# Editing an antibody Fv against a bacterial heavy metal-associated domain

The target was a bacterial heavy metal-associated domain protein, or possibly one domain of it. The site lay mainly across two helical stretches, one rich in acidic residues, and extended into the neighboring loops.

Target sequence: MMEKVLEIEGMTCAHCVARVKSALEGVAGVTSAEVDLESGTAKLHLQAAVTDDVLEGAVEDAGYEIV

Starting Fv: VH: QVQLVQSGAEVKKPGASVKVSCKASGYTSTNPAMNWVRQAPGQGLEWMGWIYPGSGITNYAQKVQGRVTMTADTSTSTAYMDLRSLRSDDTAVYYCARPLGEEGPHGMGVWGQGTTVTVSS VL: DIVMTQTPLSLSVTPGQPASISCKSSQSVVSSNGNALLYWYLQKPGQPPQLLIYKASNRISGVPDRFSGSGSGTDFTLKISRVEAEDVGIYYCMQKKGYTRTFGQGTKVEIK

The predicted pose of the binder on its target:
């Protein structure tokens, strides 16, 4: 099981956390996402390799940006 | 390849509601946002909102906020768009759209065939 | 909201000749990490839109290399190096900066 940590710009509230979590967990190969509002990060648990381009797209679709 | 198949054409009177369905089929376990976009006759494309089917979290365009409800049933891989208090200017083709599977959530890469909704008195 | 303005609104092109479509946004569509959140779609007659270009310049798999996107900030261009009969339709740019999505008004491309 692989882990990856992302830095997410634009999260300011609990709704933002839920949107980012939903976006990331909708990606093939992502088992779960642990999103932390205070640090502005998402910790991903991966069952397969996922490209940065795919993860950026997911976060952008929800309205946020990976730094 | 993911395919999106939508429900059939609808004719409604002003003040009524319409519920359009969008069923996803094909291989993939991805669950990205399902978008809804409409196109009035002879007009351009207008984004209405999206839903994440797994969580049920939605985001609606301001213009339809308060009149639209988007839902999803993950057991049937079907998303729904319910538009209430219909007006004649809601006459349009309604599309569902989501990102391509393996290319991930990059915009609206897969589109349904469209559902024509006609609102007339 | 960010207004997307396309020019021209209509093109009539001799087969094999190039075409160029401009898309201008009312404010920057570039993310903080430098991604241009600008997308190009083609809607062929009687069909739903299909995505051609994502993030200003990246072709979707299967899109011919005669299509190319460029630009940054507020100014973007879609070029077709040699227009073919199958390229007929209406081209839309779309932005997805932040929570909203807006399309340009469309550019109709026809073959002479």
């Amino acid at each position: 099981m692989m882990e990856k940590v992302l830095e997410i710009e634009g999260m300011t509230c609990a709704h933002c956390v839920a949107r980012v979590k939903s976006a990331l967990e909708g990606v093939a190969g992502v088992t779960s996402a642990e999103v932390d509002l205070e640090s502005g990060t998402a910790k991903l648990h991966l069952q397969a390799a996922v490209t940065d381009d795919v993860l950026e797209g997911a976060v952008e679709d929800a309205g946020y940006e990976i730094v | 390849q993911v395919q999106l198949v939508q429900s059939g054409a609808e004719v409604k009177k002003p003040g009524a509601s319409v519920k359009v369905s969008c069923k996803a089929s094909g291989y993939t376990s991805t669950n990205p946002a399902m978008n809804w976009v409409r196109q009035a006759p002879g007009q351009g494309l207008e984004w209405m909102g999206w839903i994440y089917p797994g969580s049920g979290i939605t985001n609606y365009a301001q213009k339809v906020q308060g009149r639209v409800t988007m839902t999803a049933d993950t057991s049937t891989s079907t998303a729904y768009m319910d538009l209430r208090s219909l007006r004649s200017d809601d006459t349009a083709v309604y599309y569902c759209a989501r990102p391509l599977g393996e290319e991930g959530p990059h915009g609206m890469g897969v589109w349904g065939q469209g559902t024509t909704v006609t609102v007339s008195s | 909201d960010i207004v997307m303005t396309q020019t021209p609104l209509s093109l009539s092109v001799t087969p094999g000749q190039p075409a160029s479509i401009s898309c201008k946004s009312s404010q920057s569509v570039v993310s903080s990490n430098g991604n241009a959140l600008l997308y190009w779609y083609l809607q062929k007659p009687g069909q739903p839109p299909q995505l051609l270009i994502y993030k200003a310049s990246n072709r979707i798999s299967g899109v011919p290399d005669r299509f190319s996107g460029s630009g940054s900030g507020t100014d973007f261009t879609l070029k077709i190096s040699r227009v073919e009969a199958e390229d007929v339709g209406i081209y839309y740019c779309m932005q997805k900066k932040g929570y909203t999505r807006t399309f340009g008004q469309g550019t109709k491309v026809e073959i002479k």

All structures here were predicted, and every verdict on binding was computed from their interfaces rather than measured. Numbering runs sequentially along each chain, without an antibody scheme. Binder residues are labeled heavy or light, and each candidate was built on the baseline, meaning the best design up to that point.

## Light p.Lys96Arg and p.Gly98Asn

The predicted effect of light p.Lys96Arg with p.Gly98Asn, both in CDR-L3, was strongly unfavorable for binding. Light Lys96 had rested against target Glu60 and formed a salt bridge with target Asp61, while light Gly98 had grazed target Gly63. The candidate could not be placed reliably on the target, so its contacts were unknown, and neither edit could be blamed alone.

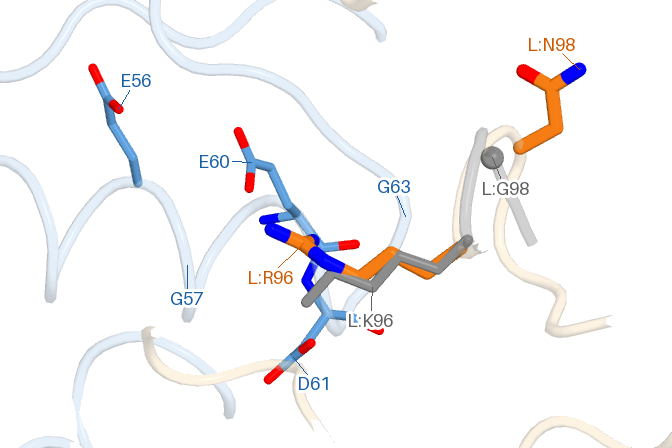
Light p.Lys96Arg and p.Gly98Asn laid onto the earlier pose near target Glu60, Asp61 and Gly63, with old side chains gray, new ones orange and target residues blue. These views use one predicted model apiece and draw its polar contacts as dashes; a bond that most other predictions lack is treated as absent in the text.

## Heavy p.Ile57Leu

Against the baseline, heavy p.Ile57Leu in CDR-H2 was modelled as worse. Isoleucine had touched target Ala18, and leucine reached target Arg19 as well. However, heavy Trp50 and Tyr52 both lost target Ala62, and heavy Asn59 lost target Arg19. Moving the side chain's branch point probably disturbed the packing around it.

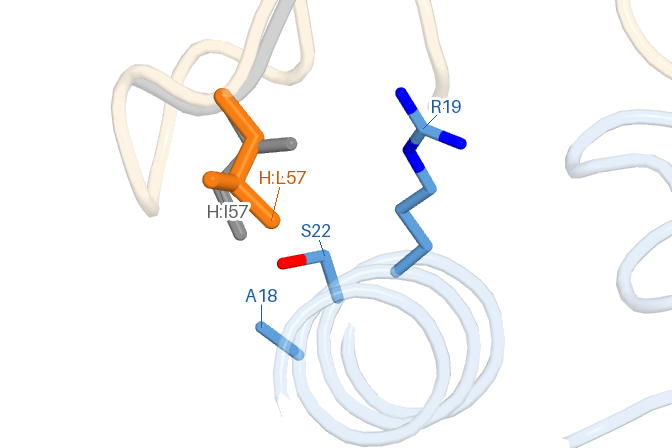
Heavy p.Ile57Leu beside target Ala18, Arg19 and Ser22.

## Light p.Ser32Thr

With light p.Ser32Thr in CDR-L1, the candidate was expected to bind about as strongly as the baseline. Threonine retains a hydroxyl, and both the side-chain and backbone hydrogen bonds to target Glu65 survived. The hydrogen bond to target Glu9 became a packing contact, and light Lys55 lost its salt bridge to target Asp53. The edit was not kept.

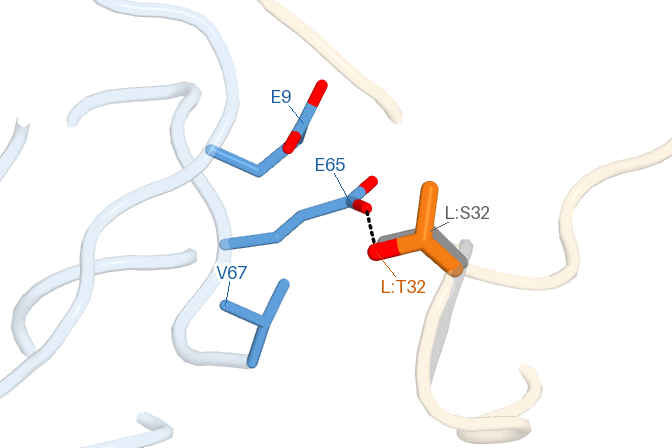
Light p.Ser32Thr beside target Glu9, Glu65 and Val67.

## Heavy p.Pro32Tyr

After heavy p.Pro32Tyr in CDR-H1, predicted binding fell. Proline had only brushed target Gly26, whereas tyrosine hydrogen-bonded to target Asp53 and lay against target Val54. The pose shifted, and heavy Asn31 traded its backbone hydrogen bond with target Gly26 for contacts with target Val27 and Ala28. Heavy Thr30 lost target Ala28, and heavy Trp50 lost target Arg19. Accommodating the ring apparently cost more than it returned.

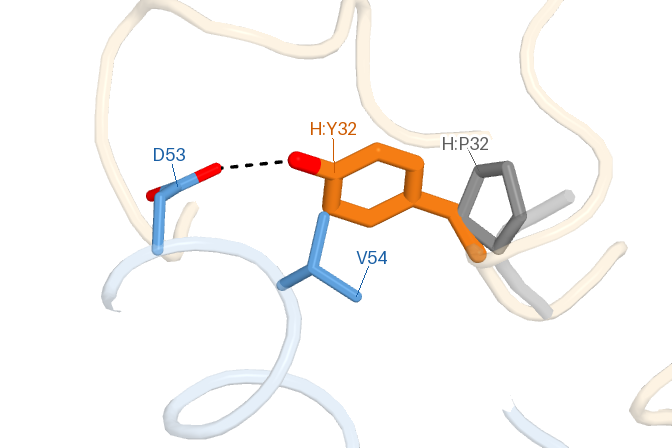
Heavy p.Pro32Tyr near target Asp53 and Val54, with the old binder laid onto the new pose.

## Heavy p.Gly54Lys and light p.Asn33Arg

The computed effect of heavy p.Gly54Lys in CDR-H2 with light p.Asn33Arg in CDR-L1 was strongly favorable for binding. Light Asn33 had hydrogen-bonded to the backbone of target Ile66. Arginine instead formed a salt bridge with target Glu56 and lay along target Ile66 and Val67, a natural fit for a long side chain with a positive tip.

Elsewhere, heavy Trp50 and light Ser32 gained hydrogen bonds to the backbones of target Asp61 and Ile66, respectively, and heavy Ile57 reached target Arg19. Losses included the light Asn35 hydrogen bond to target Glu60 and the light Lys55 salt bridge to target Asp53.

Heavy position 54 made no consistent contact before or after. That made the arginine the likelier cause, although it was never tested alone. Both edits were carried forward as the new baseline.

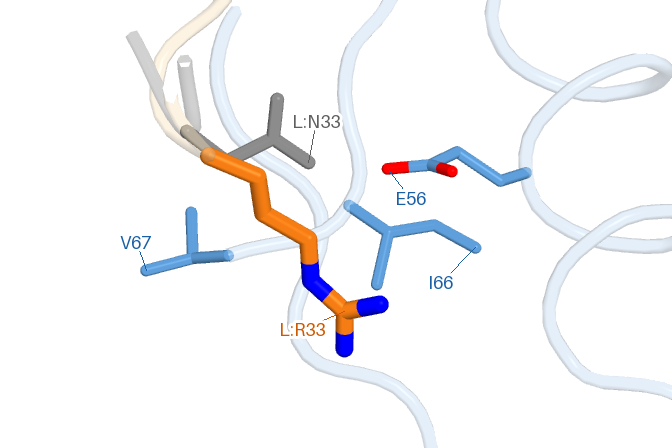
Light p.Asn33Arg beside target Glu56, Ile66 and Val67.

## Heavy p.Pro99Leu

Heavy p.Pro99Leu in CDR-H3 was predicted to be far worse than the new baseline. Both residues only skimmed target Asp61, but heavy Trp50 lost its bond to that residue's backbone. Heavy Ile57 also lost target Ala18, and heavy Glu102 lost target Ala28. Proline restricts the backbone, so it may have been holding the loop in a useful shape.

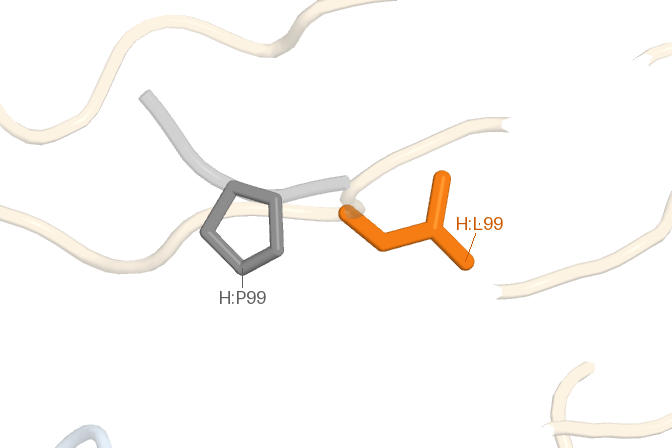
Heavy p.Pro99Leu, with the old binder laid onto the new pose and no target residue near enough to draw.

## Light p.Gly98Ser

The candidate carrying light p.Gly98Ser in CDR-L3 was expected to bind more weakly than the baseline. Serine, like glycine, hardly met target Gly63. Light Asn35 regained its bond to target Glu60, but hydrogen bonds to the target backbone disappeared from heavy Trp50, light Ser32 and, at target Glu60, light Arg101. This turn may need the backbone angles that glycine adopts most easily.

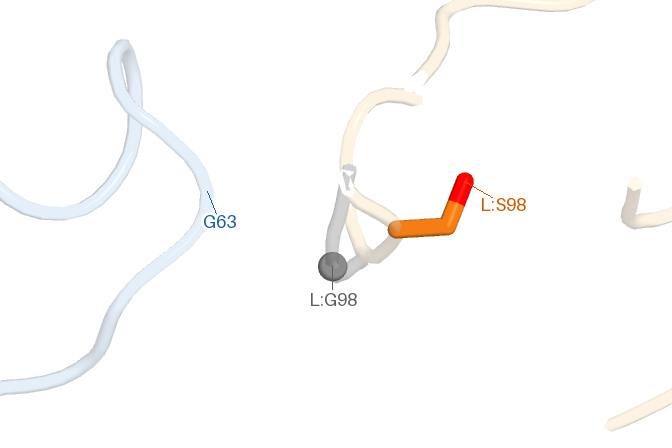
Light p.Gly98Ser beside target Gly63.

## Heavy p.Gly107Val

After heavy p.Gly107Val in CDR-H3, modelled binding dropped sharply. Contact with target Asp61 stayed marginal, while heavy Glu102 lost target Ala28 and light Ser32 lost its bond to the target Ile66 backbone. A branched side chain may have strained the loop, though these contacts did not explain so large a drop.

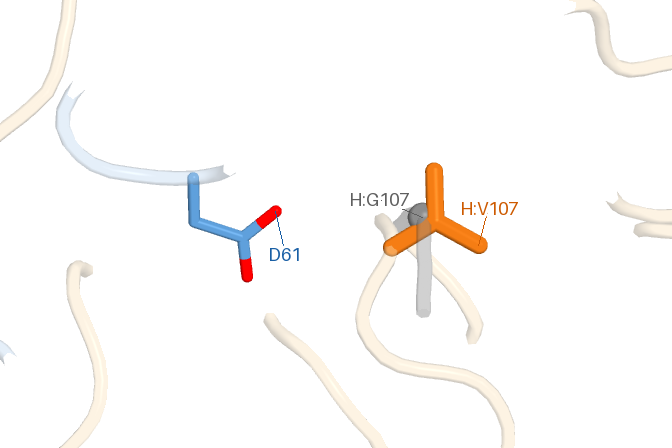
Heavy p.Gly107Val beside target Asp61.

## Heavy p.Asn31Leu

Heavy p.Asn31Leu in CDR-H1 had a strongly unfavorable effect on predicted binding. The backbone-to-backbone hydrogen bond with target Gly26 remained, and heavy Thr30 even gained contacts with target Val27 and Ala28. Light Ser32 lost its bond to target Ile66. The contacts offered little explanation, but a greasy side chain may suit this position less well than an amide.

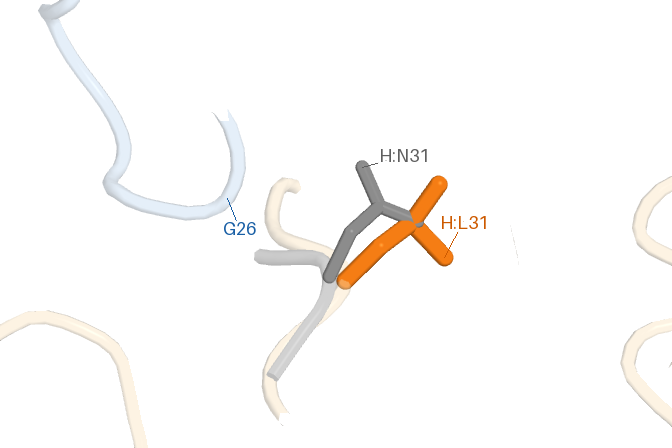
Heavy p.Asn31Leu beside target Gly26.

## Heavy p.Ser55Thr and light p.Gly98Asp

Compared with the baseline, heavy p.Ser55Thr in CDR-H2 with light p.Gly98Asp in CDR-L3 was computed to be far worse. Threonine kept the hydrogen bond to target Ser22 and added packing there, while aspartate stayed at the fringe of target Gly63. Heavy Trp50, heavy Glu102 and light Ser32 lost their respective contacts with target Asp61, Ala28 and Ile66.

The aspartate was a reasonable suspect, since it brought negative charge toward an acidic surface and serine had already done poorly there. The pairing left that unproven.

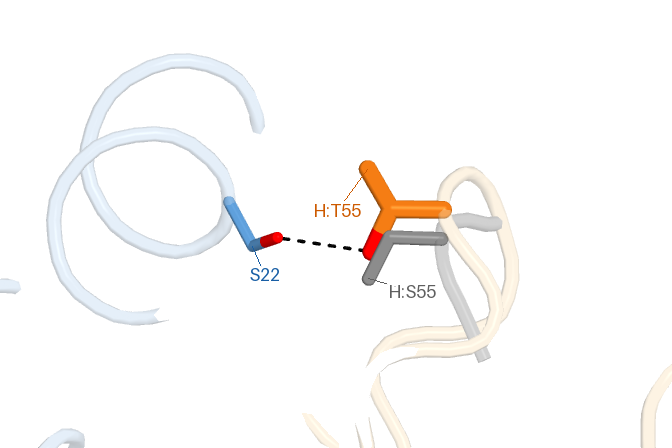
Heavy p.Ser55Thr beside target Ser22.

## Heavy p.Pro99Lys

With heavy p.Pro99Lys in CDR-H3, the Fv was predicted to bind far more weakly than the baseline. Lysine turned a glancing contact with target Asp61 into a salt bridge, while heavy Trp50 lost its bond to the same residue's backbone. Leucine had also fared badly here, which suggested that proline's shape mattered more than an added charge pair.

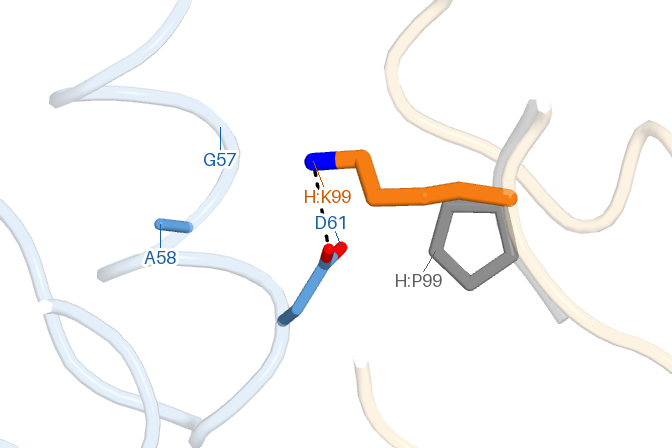
Heavy p.Pro99Lys beside target Gly57, Ala58 and Asp61.

## Light p.Arg101Leu

After light p.Arg101Leu in CDR-L3, expected binding was reduced. Arginine had hydrogen-bonded to the backbones of target Glu60 and Asp61, whereas leucine, whose side chain cannot donate such bonds, made no lasting contact. Heavy Trp50, heavy Glu102 and light Ser32 also lost contacts. Gains elsewhere, including light Lys96 settling against target Asp61, apparently did not compensate.

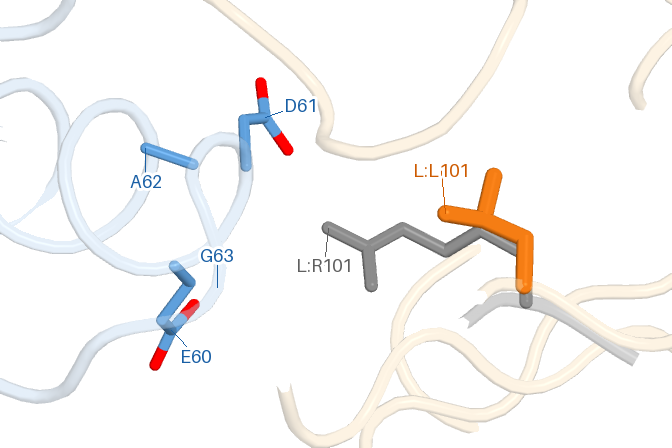
Light p.Arg101Leu near target Glu60, Asp61, Ala62 and Gly63.

## Heavy p.Ser55Gln

The modelled effect of heavy p.Ser55Gln in CDR-H2 was strongly unfavorable for binding. Serine had hydrogen-bonded to target Ser22, and glutamine merely leaned on it. Heavy Ile57 lost target Arg19 and light Ser32 lost target Ile66, although heavy Thr30 regained target Ala28. Glutamine was probably too long for a spot that serine's short side chain fitted.

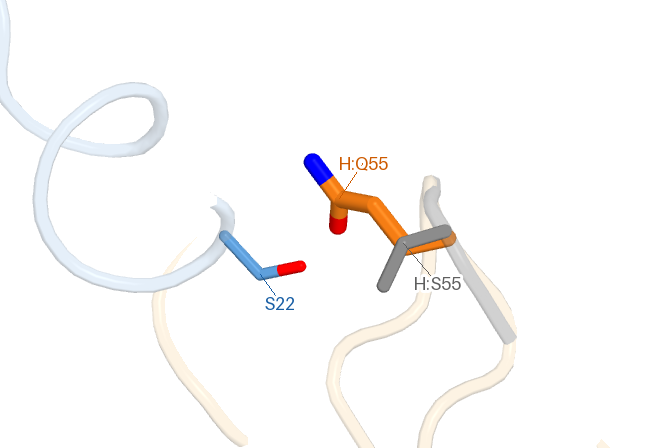
Heavy p.Ser55Gln beside target Ser22.

## Light p.Arg101Asn

Light p.Arg101Asn in CDR-L3 was predicted to be roughly equivalent to the baseline. Like leucine, asparagine gave up the bonds to the target Glu60 and Asp61 backbones, and in both candidates light Asn35 regained target Glu60. Losing arginine's bonds therefore could not fully explain the leucine result, and the position may simply prefer a polar residue. The baseline kept its arginine.

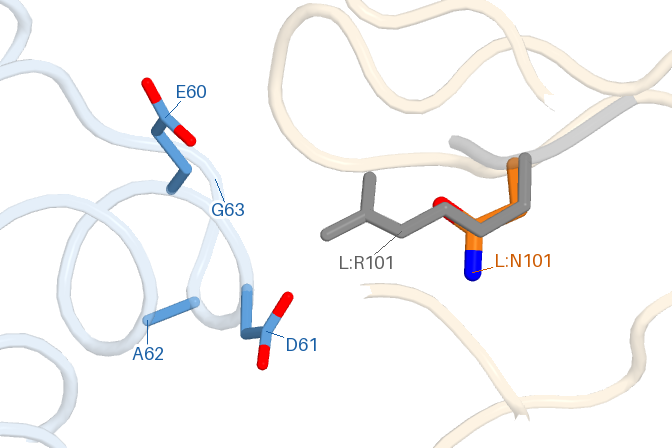
Light p.Arg101Asn near target Glu60, Asp61, Ala62 and Gly63.

## Light p.Lys97Arg and p.Tyr99Ile

The candidate with light p.Lys97Arg and p.Tyr99Ile, both in CDR-L3, was expected to bind about as strongly as the baseline. Arginine preserved lysine's salt bridge to target Glu65 and added packing against it. Isoleucine kept tyrosine's contact with target Tyr64 and also met target Gly63. The aromatic ring looked dispensable, although the edits could have offset each other. Neither was kept.

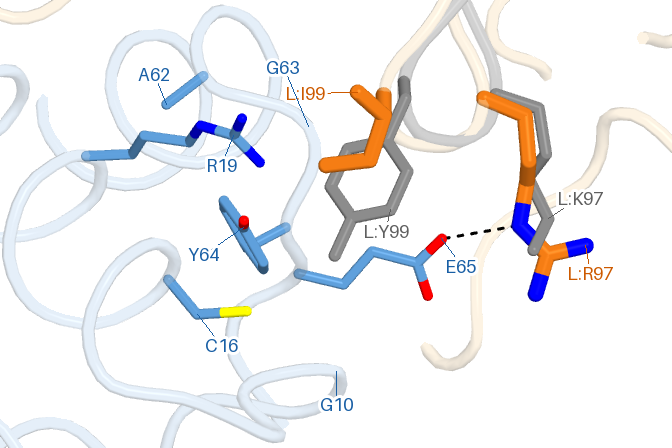
Light p.Lys97Arg and p.Tyr99Ile near target Gly63, Tyr64 and Glu65.

## Heavy p.Pro99Gly and p.Pro105Ile

After heavy p.Pro99Gly with p.Pro105Ile, both in CDR-H3, computed binding was weaker than the baseline's. Heavy Pro99 had brushed target Asp61, heavy Pro105 had no consistent contact in the baseline, and neither replacement engaged the target reliably. Heavy Trp50, heavy Glu102 and light Lys96 lost contacts with target Asp61, Ala28 and Glu60, respectively. Removing both prolines may have loosened the loop, but their separate shares were unknown.

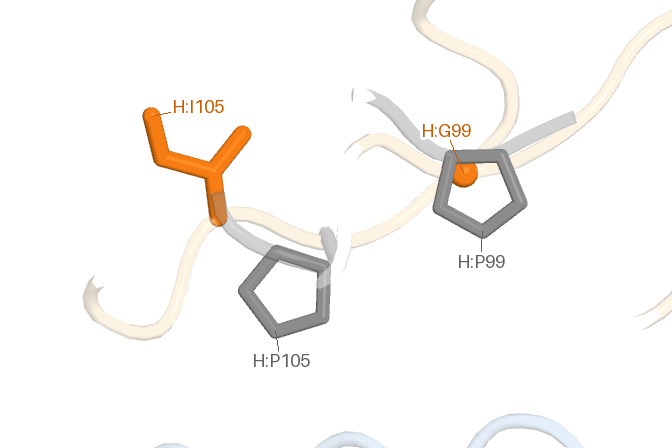
Heavy p.Pro99Gly and p.Pro105Ile, with the old binder laid onto the new pose and no target residue near enough to draw.

## Light p.Tyr99Gly

The predicted effect of light p.Tyr99Gly in CDR-L3 was favorable for binding. Tyrosine had rested on target Tyr64, whereas glycine only grazed target Asp61, Ala62 and Gly63. Light Arg101 gained a salt bridge to target Asp61, and light Asn35 recovered its bond to target Glu60. In exchange, light Lys97 lost its salt bridge to target Glu65, and heavy Trp50 and light Ser32 lost their bonds to the target Asp61 and Ile66 backbones.

Removing the side chain may have let the loop settle better against the acidic helix, a freedom that isoleucine would not have given. This edit was kept.

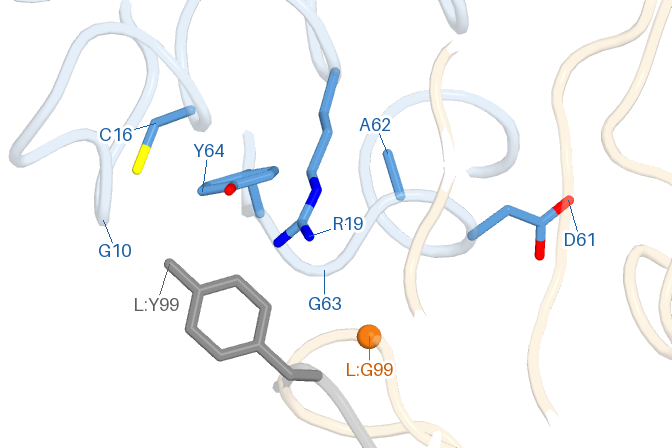
Light p.Tyr99Gly near target Asp61, Ala62, Gly63 and Tyr64.

## The resulting design and the target's preferences

The best design carried heavy p.Gly54Lys, light p.Asn33Arg and light p.Tyr99Gly. It was predicted to bind far better than the starting Fv, with a confidently modelled interface.

Final Fv: VH: QVQLVQSGAEVKKPGASVKVSCKASGYTSTNPAMNWVRQAPGQGLEWMGWIYPKSGITNYAQKVQGRVTMTADTSTSTAYMDLRSLRSDDTAVYYCARPLGEEGPHGMGVWGQGTTVTVSS VL: DIVMTQTPLSLSVTPGQPASISCKSSQSVVSSRGNALLYWYLQKPGQPPQLLIYKASNRISGVPDRFSGSGSGTDFTLKISRVEAEDVGIYYCMQKKGGTRTFGQGTKVEIK

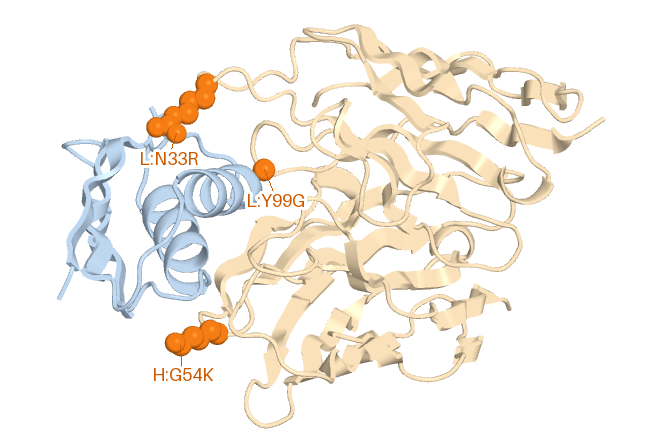
The whole final complex, with the target pale blue, the binder pale orange and side chains that differ from the start as orange spheres.

The predictions favored positive and polar light-chain residues facing the acidic patch. Light Arg33 paired with target Glu56, light Lys55 with target Glu60, and light Lys96 and Arg101 with target Asp61. Light Asn35 added hydrogen bonds to target Glu56 and Glu60, and a small hydroxyl at light position 32 suited target Glu65.

On the heavy side, they favored aromatic Trp50 and Tyr52 spanning the target's helices, Ile57 against target Ala18 and Arg19, a short Ser55 at target Ser22, and Asn31 beside target Gly26.

Residues with little direct contact mattered too. The models preferred glycine at light positions 98 and 99 and heavy position 107, and proline at heavy position 99. They argued against a bulky ring at heavy position 32, leucine at heavy positions 31 and 57 or light position 101, and giving up a likely loop-shaping residue just to gain a salt bridge.